User: The target is a YbaB/EbfC family nucleoid-associated protein from Lutibacter sp.

Target sequence: MFGDLSNMMDKLKEAQQNIEATKQRLHTIIIDEQTNNGAVKVSVTANNEIKSITISEELTDKEEIEDYLVIALNKALSKANEIKETELSAAAKNGMPNIPGMNDFI

Starting minibinder, 82 residues: SPVLERQLRTFRQMIRVLEELARIPGVSEEDRRDLRRMIRRFRRIVEEMERREEAISESEFYIAIHDFYLLVVKVLLALRNQ

In silico complex, binder last:
């Protein structure tokens, strides 16, 4: 009697759990980037958290450090965003039950 | 943009469904409040998409659809159990 709706609810709740699990996993995915032959290195998470910045002792020009840092961070965050989009889209799409009328929204 | 037009159409359809559900007399006050909250959320998304002439991200789009179905199925189950 309520089998289809109850089953849909169960699948939607499972998909919600997968989306939340994916959000948590993004904190653990590390993107490393470097510029200036490794003199400027950055690490970020796929959830856009900056984990570390490492600058070679030999690089002392303030403006040069700042310029390479901006480049490295923007590159790392761009890759982080791509990974986040891929992971969350997959979780949201693959977790959707076969619901009548779904094609109307896709 | 074809993507923008599809997303706008989808959100407008979802809003219509939520509005119809919110008008059903048997819907609880809690569920009616949740339906209205989602309508406001989706209207804000539509307004921003129209203002920027820019689609939202794929992940935001499918998460919104997931949230919509979760609430709709919840409300329908509550109505059938009366």
């Amino acid at each position: 009697m309520f089998g289809d709706l109850s089953n849909m609810m169960d699948k939607l709740k499972e998909a919600q759990q997968n989306i939340e699990a994916t959000k948590q996993r993004l904190h653990t995915i590390i993107i490393d980037e470097q510029t200036n032959n490794g003199a400027v290195k950055v690490s970020v998470t796929a959830n856009n958290e900056i984990k570390s910045i490492t600058i070679s002792e030999e690089l002392t020009d303030k403006e040069e450090i700042e310029d390479y840092l901006v480049i490295a961070l923007n590159k790392a965050l761009s890759k982080a965003n791509e990974i986040k989009e891929t992971e969350l889209s997959a979780a949201a799409k693959n977790g959707m039950p076969n619901i009548p009328g779904m094609n109307d929204f896709i | 943009s074809p993507v923008l037009e599809r997303q706008l159409r989808t959100f407008r359809q979802m809003i219509r469904v939520l509005e119809e559900l919110a008008r059903i007399p048997g819907v609880s006050e809690e569920d009616r409040r949740d339906l209205r909250r989602m309508i406001r959320r989706f209207r804000r998304i539509v307004e921003e998409m129209e203002r920027r002439e820019e689609a939202i991200s794929e992940s935001e789009f499918y998460i919104a659809i997931h949230d919509f179905y979760l609430l709709v199925v919840k409300v329908l189950l509550a109505l059938r159990n009366q």

What is the site like?

Model: It is largely helical, with hydrophobic target residues such as Leu5, Met9, Leu12 and Phe105 alongside polar Glu85, Ser89 and Lys93. The binder meets it mainly through helix 3, with help from helix 1. All structures and outcomes here are computed, with no measurements behind them.

User: What does I65L do in helix 3?

Model: It is computed to be neutral. Either isomer rests against target Phe105, so the change in branching seems to matter little. The starting design remains the current lead.

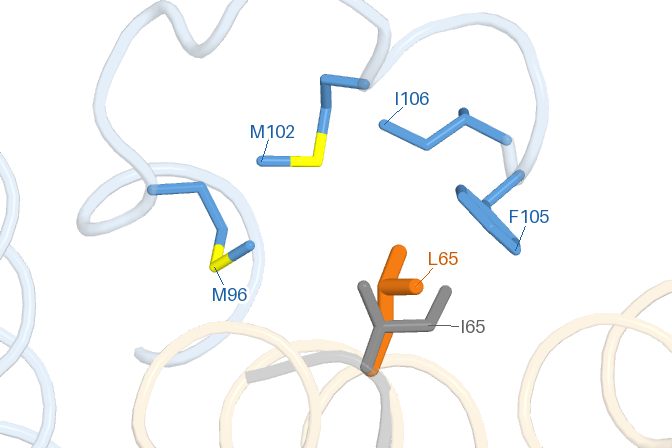
I65L near target Met96, Met102, Phe105 and Ile106, with the old side chain gray, the new one orange and target residues blue. Throughout, dashed lines are the polar contacts of just the one model drawn; the text follows the consensus of the predictions, so the two can differ.

User: And Q13R, in helix 1?

Model: This replacement is computed to be favorable and joins the current lead. Glutamine only grazes target Asp104 and Phe105, whereas arginine hydrogen-bonds to the Asp104 backbone and lies against Phe105. Its longer reach probably allows both contacts.

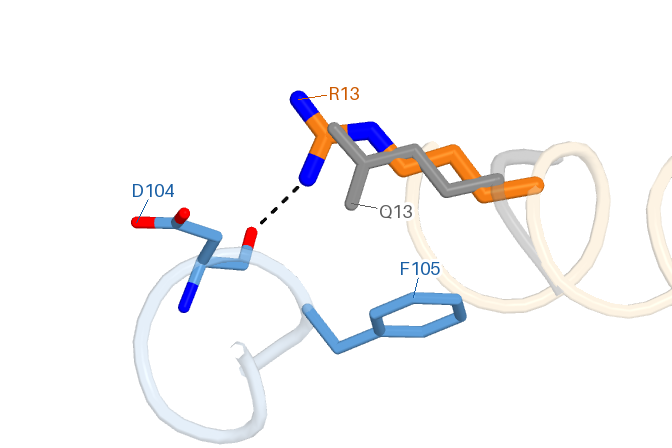
Q13R beside target Asp104 and Phe105.

User: What about V17G+F61Y+L77Q?

Model: The mutant is computed to be unfavorable and is dropped. Binder Tyr61 gains a hydrogen bond to the target Phe105 backbone, but Gly17 loses a faint contact, and Gln77 only skims target Leu5, Ser6 and Met9, where leucine packs. Lost hydrophobic contact or glycine loosening helix 1 could be responsible.

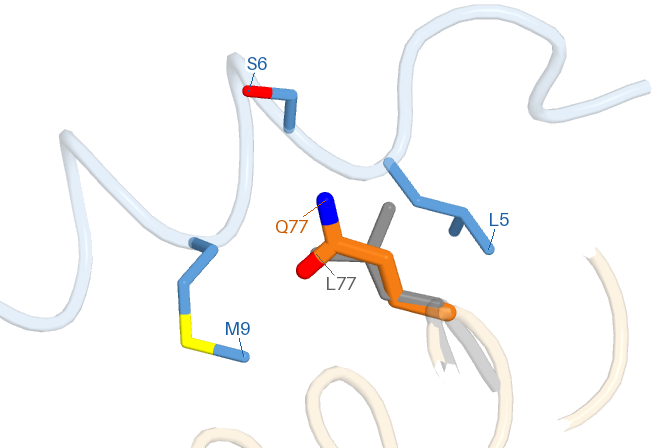
L77Q with target Leu5, Ser6 and Met9.

User: How does R80Y fare, near the binder's C-terminus?

Model: It is computed to be unfavorable, so arginine stays. Both side chains touch target Phe2, and other contacts appear, although binder Ile63 leaves target Ile19. The contacts offer no clear explanation.

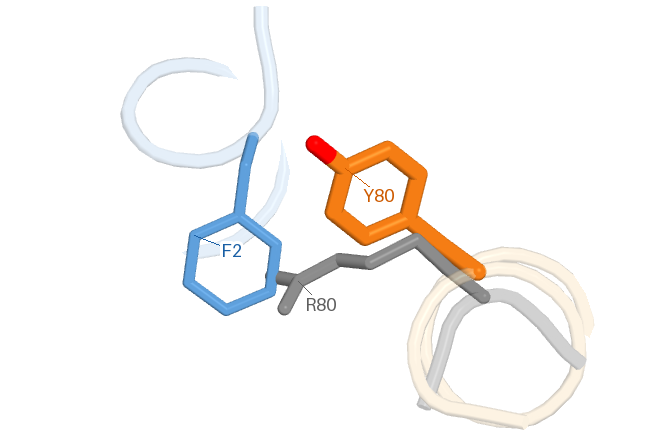
R80Y next to target Phe2.

User: What happens with L70Q, midway along helix 3?

Model: Glutamine here is computed to be unfavorable and is not kept. Leucine sits against target Leu12, while glutamine merely brushes Met9, Leu12 and Gln16. A polar amide probably covers this largely hydrophobic patch poorly.

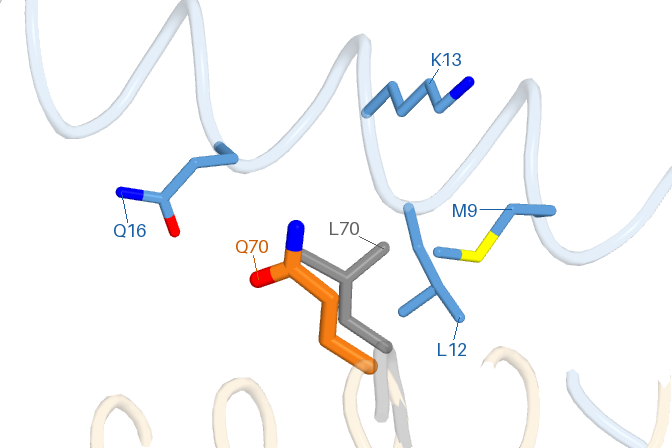
L70Q facing target Met9, Leu12, Lys13 and Gln16.

User: And R13Y+I63V+V73Y?

Model: This combination is computed to be strongly unfavorable, and the binder cannot be placed reliably. In the current lead, which stands, Arg13 bonds to target Asp104, Ile63 touches target Ile19, and Val73 nestles among target Leu5, Met8, Met9 and Leu12. Tyrosine might overcrowd that last spot, but its effect is not isolated.

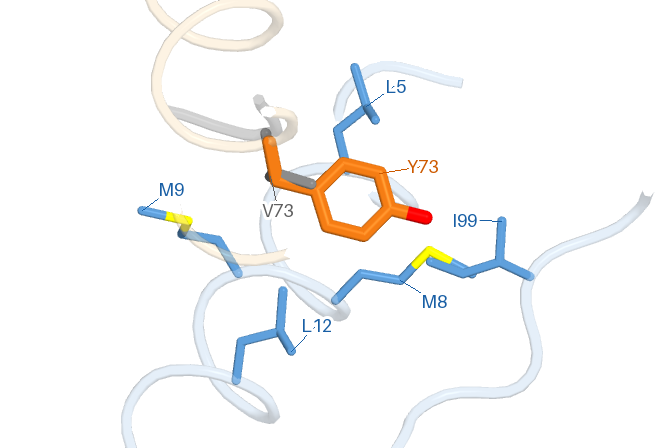
V73Y with target Leu5, Met8, Met9 and Leu12.

User: What does Y69F do?

Model: Removing the hydroxyl is computed to be favorable, and this mutant becomes the current lead. Both rings reach from helix 3 to target Leu12, Ile99 and Met102. Since the partners are unchanged, a plausible reason is that these nonpolar surroundings suit a ring with no polar group to bury.

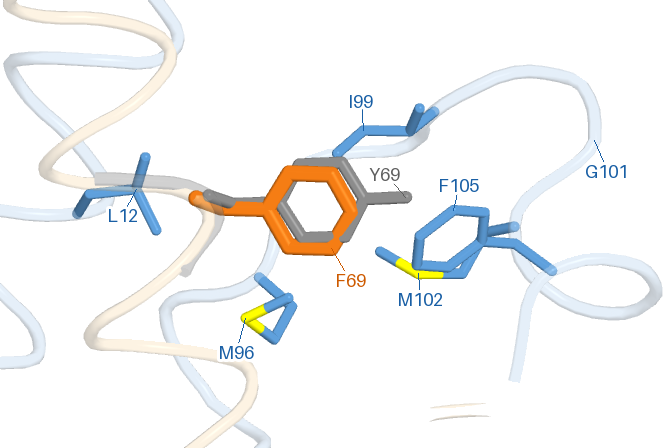
Y69F among target Leu12, Met96, Ile99 and Met102.

User: How about E58L+F69V+L77V?

Model: Together they are computed to be unfavorable, and none is retained. Binder Leu58 cannot keep glutamate's salt bridge to target Lys93, Val69 trades target Met102 for Met96, and Val77 loses target Ser6. The smaller valines may fill the interface less well, though the effects cannot be separated.

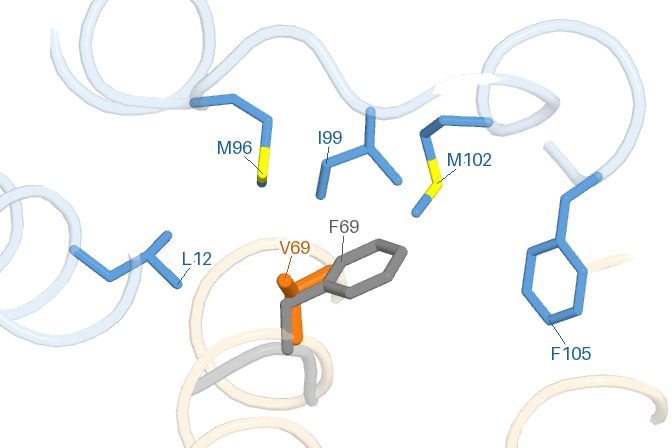
F69V with target Leu12, Met96, Ile99 and Met102.

User: And T10V, in helix 1?

Model: The swap is computed to be neutral, so threonine stays. These similarly shaped side chains both contact target Ile106, suggesting that the hydroxyl adds little.

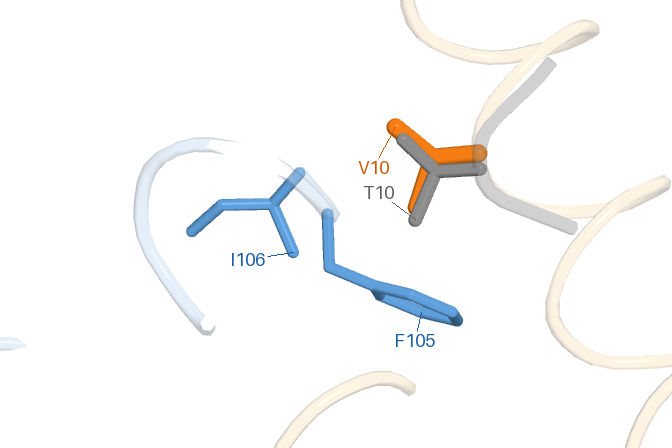
T10V beside target Phe105 and Ile106.

User: What comes of S57T+F69Q+L77P?

Model: The set is computed to be highly unfavorable and is discarded. Binder loop position 57 scarcely reaches target Glu85 either way. Gln69 loses target Ile99, and Pro77 gives up leucine's contacts with target Leu5, Ser6 and Met9. Proline may distort helix 3 while glutamine brings polarity into a hydrophobic cluster, and either could contribute.

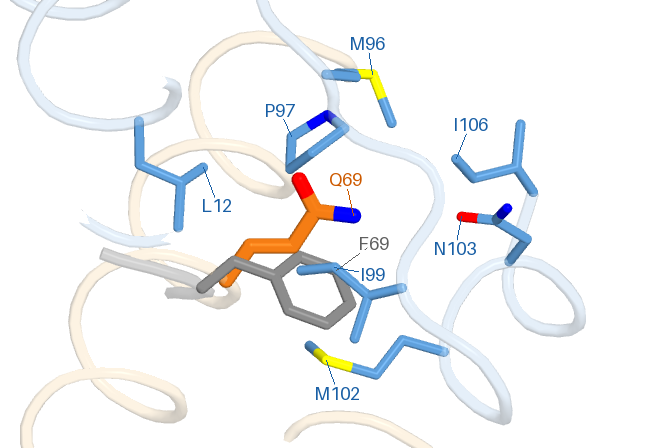
F69Q near target Leu12, Met96, Ile99 and Met102.

User: What about R13Y+H66W+R80F?

Model: It is computed to be unfavorable by a wide margin, leaving the current lead unchanged. Binder Trp66 spreads onto target Ala92, Ile99 and Met102, and its backbone hydrogen bond goes to Ala92 where histidine's goes to Leu12. Replacing the arginines removes bonds to the target backbone at Asp104, Phe105 and Phe2. Those losses, or crowding, may outweigh the broader packing.

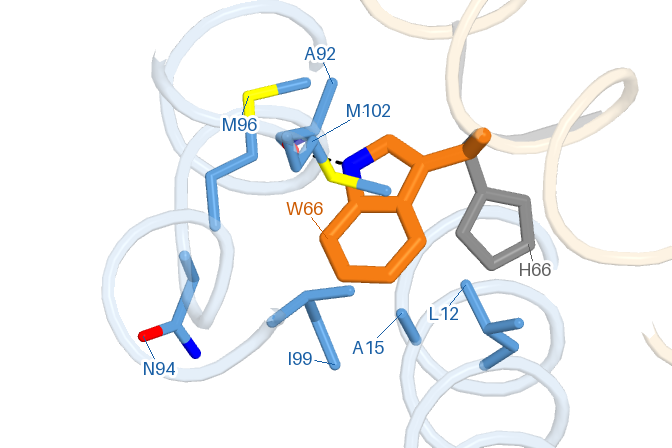
H66W among target Leu12, Ala15, Ala92, Met96, Ile99 and Met102.

User: And L70Y?

Model: Tyrosine is computed to be favorable and is carried forward. It keeps leucine's contacts with target Met9 and Leu12 and adds Lys13 and Gln16, although binder His66 loses its bond to the target backbone. Unlike glutamine at this position, it offers a broad nonpolar face as well as a polar tip, which probably suits the edge of the patch.

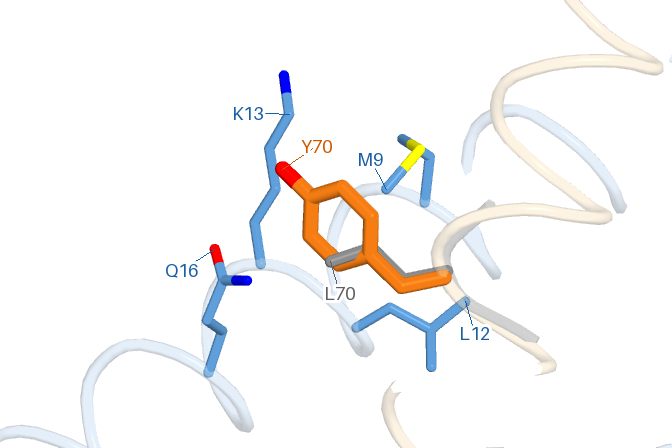
L70Y facing target Met9, Leu12, Lys13 and Gln16.

User: What does E58I do, at the start of helix 3?

Model: It is computed to make little difference and is not adopted. Glutamate touches target Ser89 and forms a salt bridge with Lys93, while isoleucine hardly meets the target. The bridge appears dispensable.

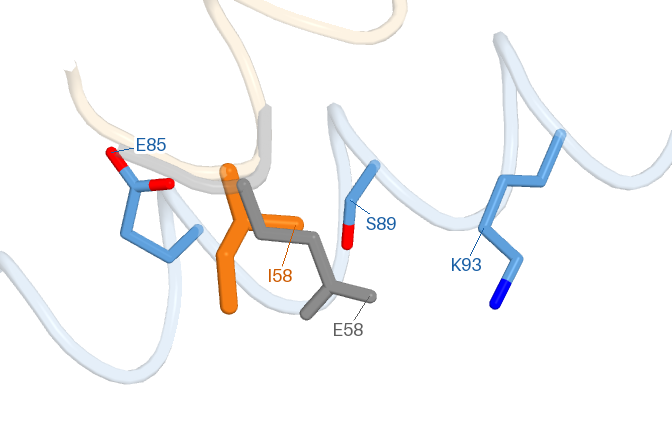
E58I near target Glu85, Ser89 and Lys93.

User: And reversing the charge with E58K?

Model: That is also computed to be neutral, and glutamate remains. Lysine loses the bridge, keeps contact with target Ser89 and makes a backbone hydrogen bond to target Glu85. Charge here seems unimportant, perhaps because water screens it.

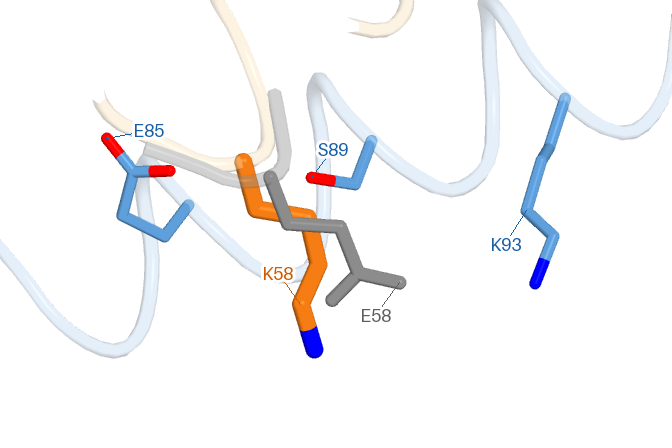
E58K near target Glu85, Ser89 and Lys93.

User: How does Y62D+I63L+H66F fare?

Model: This helix 3 trio is computed to be favorable and enters the current lead. Where binder Tyr62 simply leans on target Lys93, aspartate forms a salt bridge with it and a hydrogen bond to target Ser89. Leu63 keeps target Leu88 and adds Ile19 and Ala92. Phe66 retains histidine's contacts with target Leu12, Ala15, Gln16 and Ile19 and adds Met96. Both polar pairing and fuller packing may help, but no single replacement can be credited.

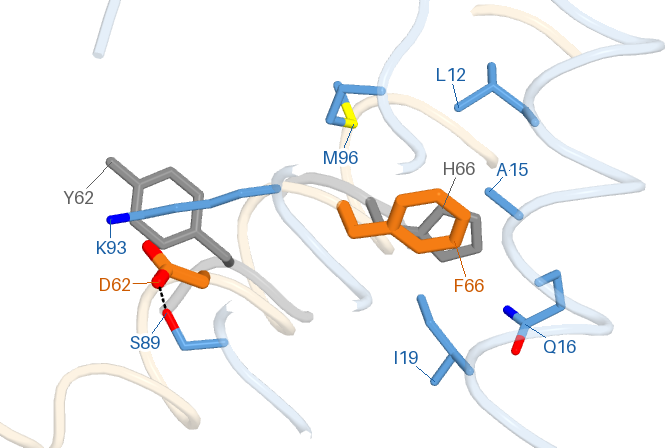
H66F and Y62D with target Leu12, Ala15, Gln16, Ile19, Ser89, Lys93 and Met96.

User: And K74R?

Model: The result is computed to be neutral, so lysine stays. Either long, positively charged side chain lies against target Met9, apparently doing the same job.

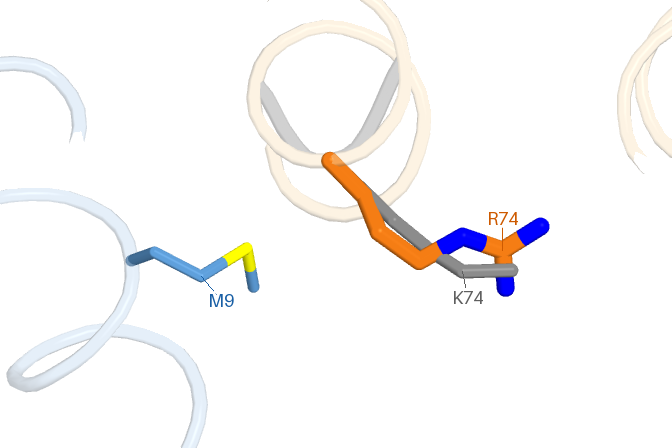
K74R beside target Met9.

User: Which design is best overall?

Model: The one carrying Q13R+Y62D+I63L+H66F+Y69F+L70Y. It is computed to be far more favorable than the start, with a confidently predicted interface.

Final sequence: SPVLERQLRTFRRMIRVLEELARIPGVSEEDRRDLRRMIRRFRRIVEEMERREEAISESEFDLAIFDFFYLVVKVLLALRNQ

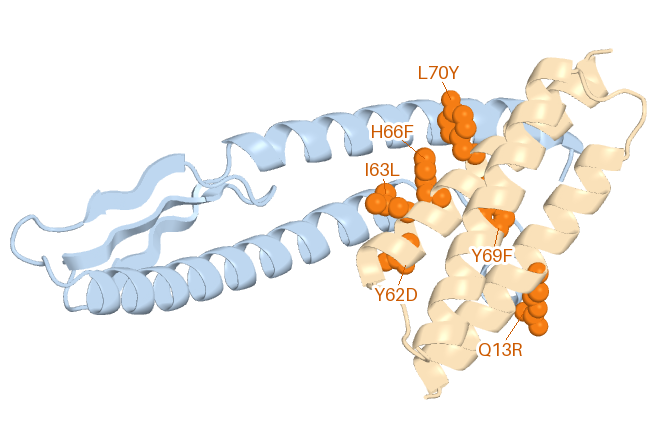
The final complex, with the target pale blue, the binder pale orange and side chains that differ from the start as orange spheres.

User: What does this target want from a binder?

Model: The predictions favor a hydrophobic face on helix 3. Binder Phe69 sits among target Met96, Ile99 and Met102, Tyr70 spans target Met9 to Gln16, and Val73 and Leu77 cover the patch around target Leu5 and Met9. On helix 1, Arg13 supplies hydrogen bonds to the target backbone at Asp104 and Phe105. Binder Asp62, Leu63 and Phe66 are favored as a group, pairing an acid with target Lys93 beside further nonpolar packing.

Binder positions 10, 65 and 74 tolerate the similar side chains tried, and 58 even tolerates charge reversal. The predictions argue against glutamine at 70 and tyrosine at 80. Less certainly, because the evidence comes from combined replacements, they disfavor small or polar residues at 69 and 77, glycine or proline within the helices, tyrosine at 13 or 73, and tryptophan at 66.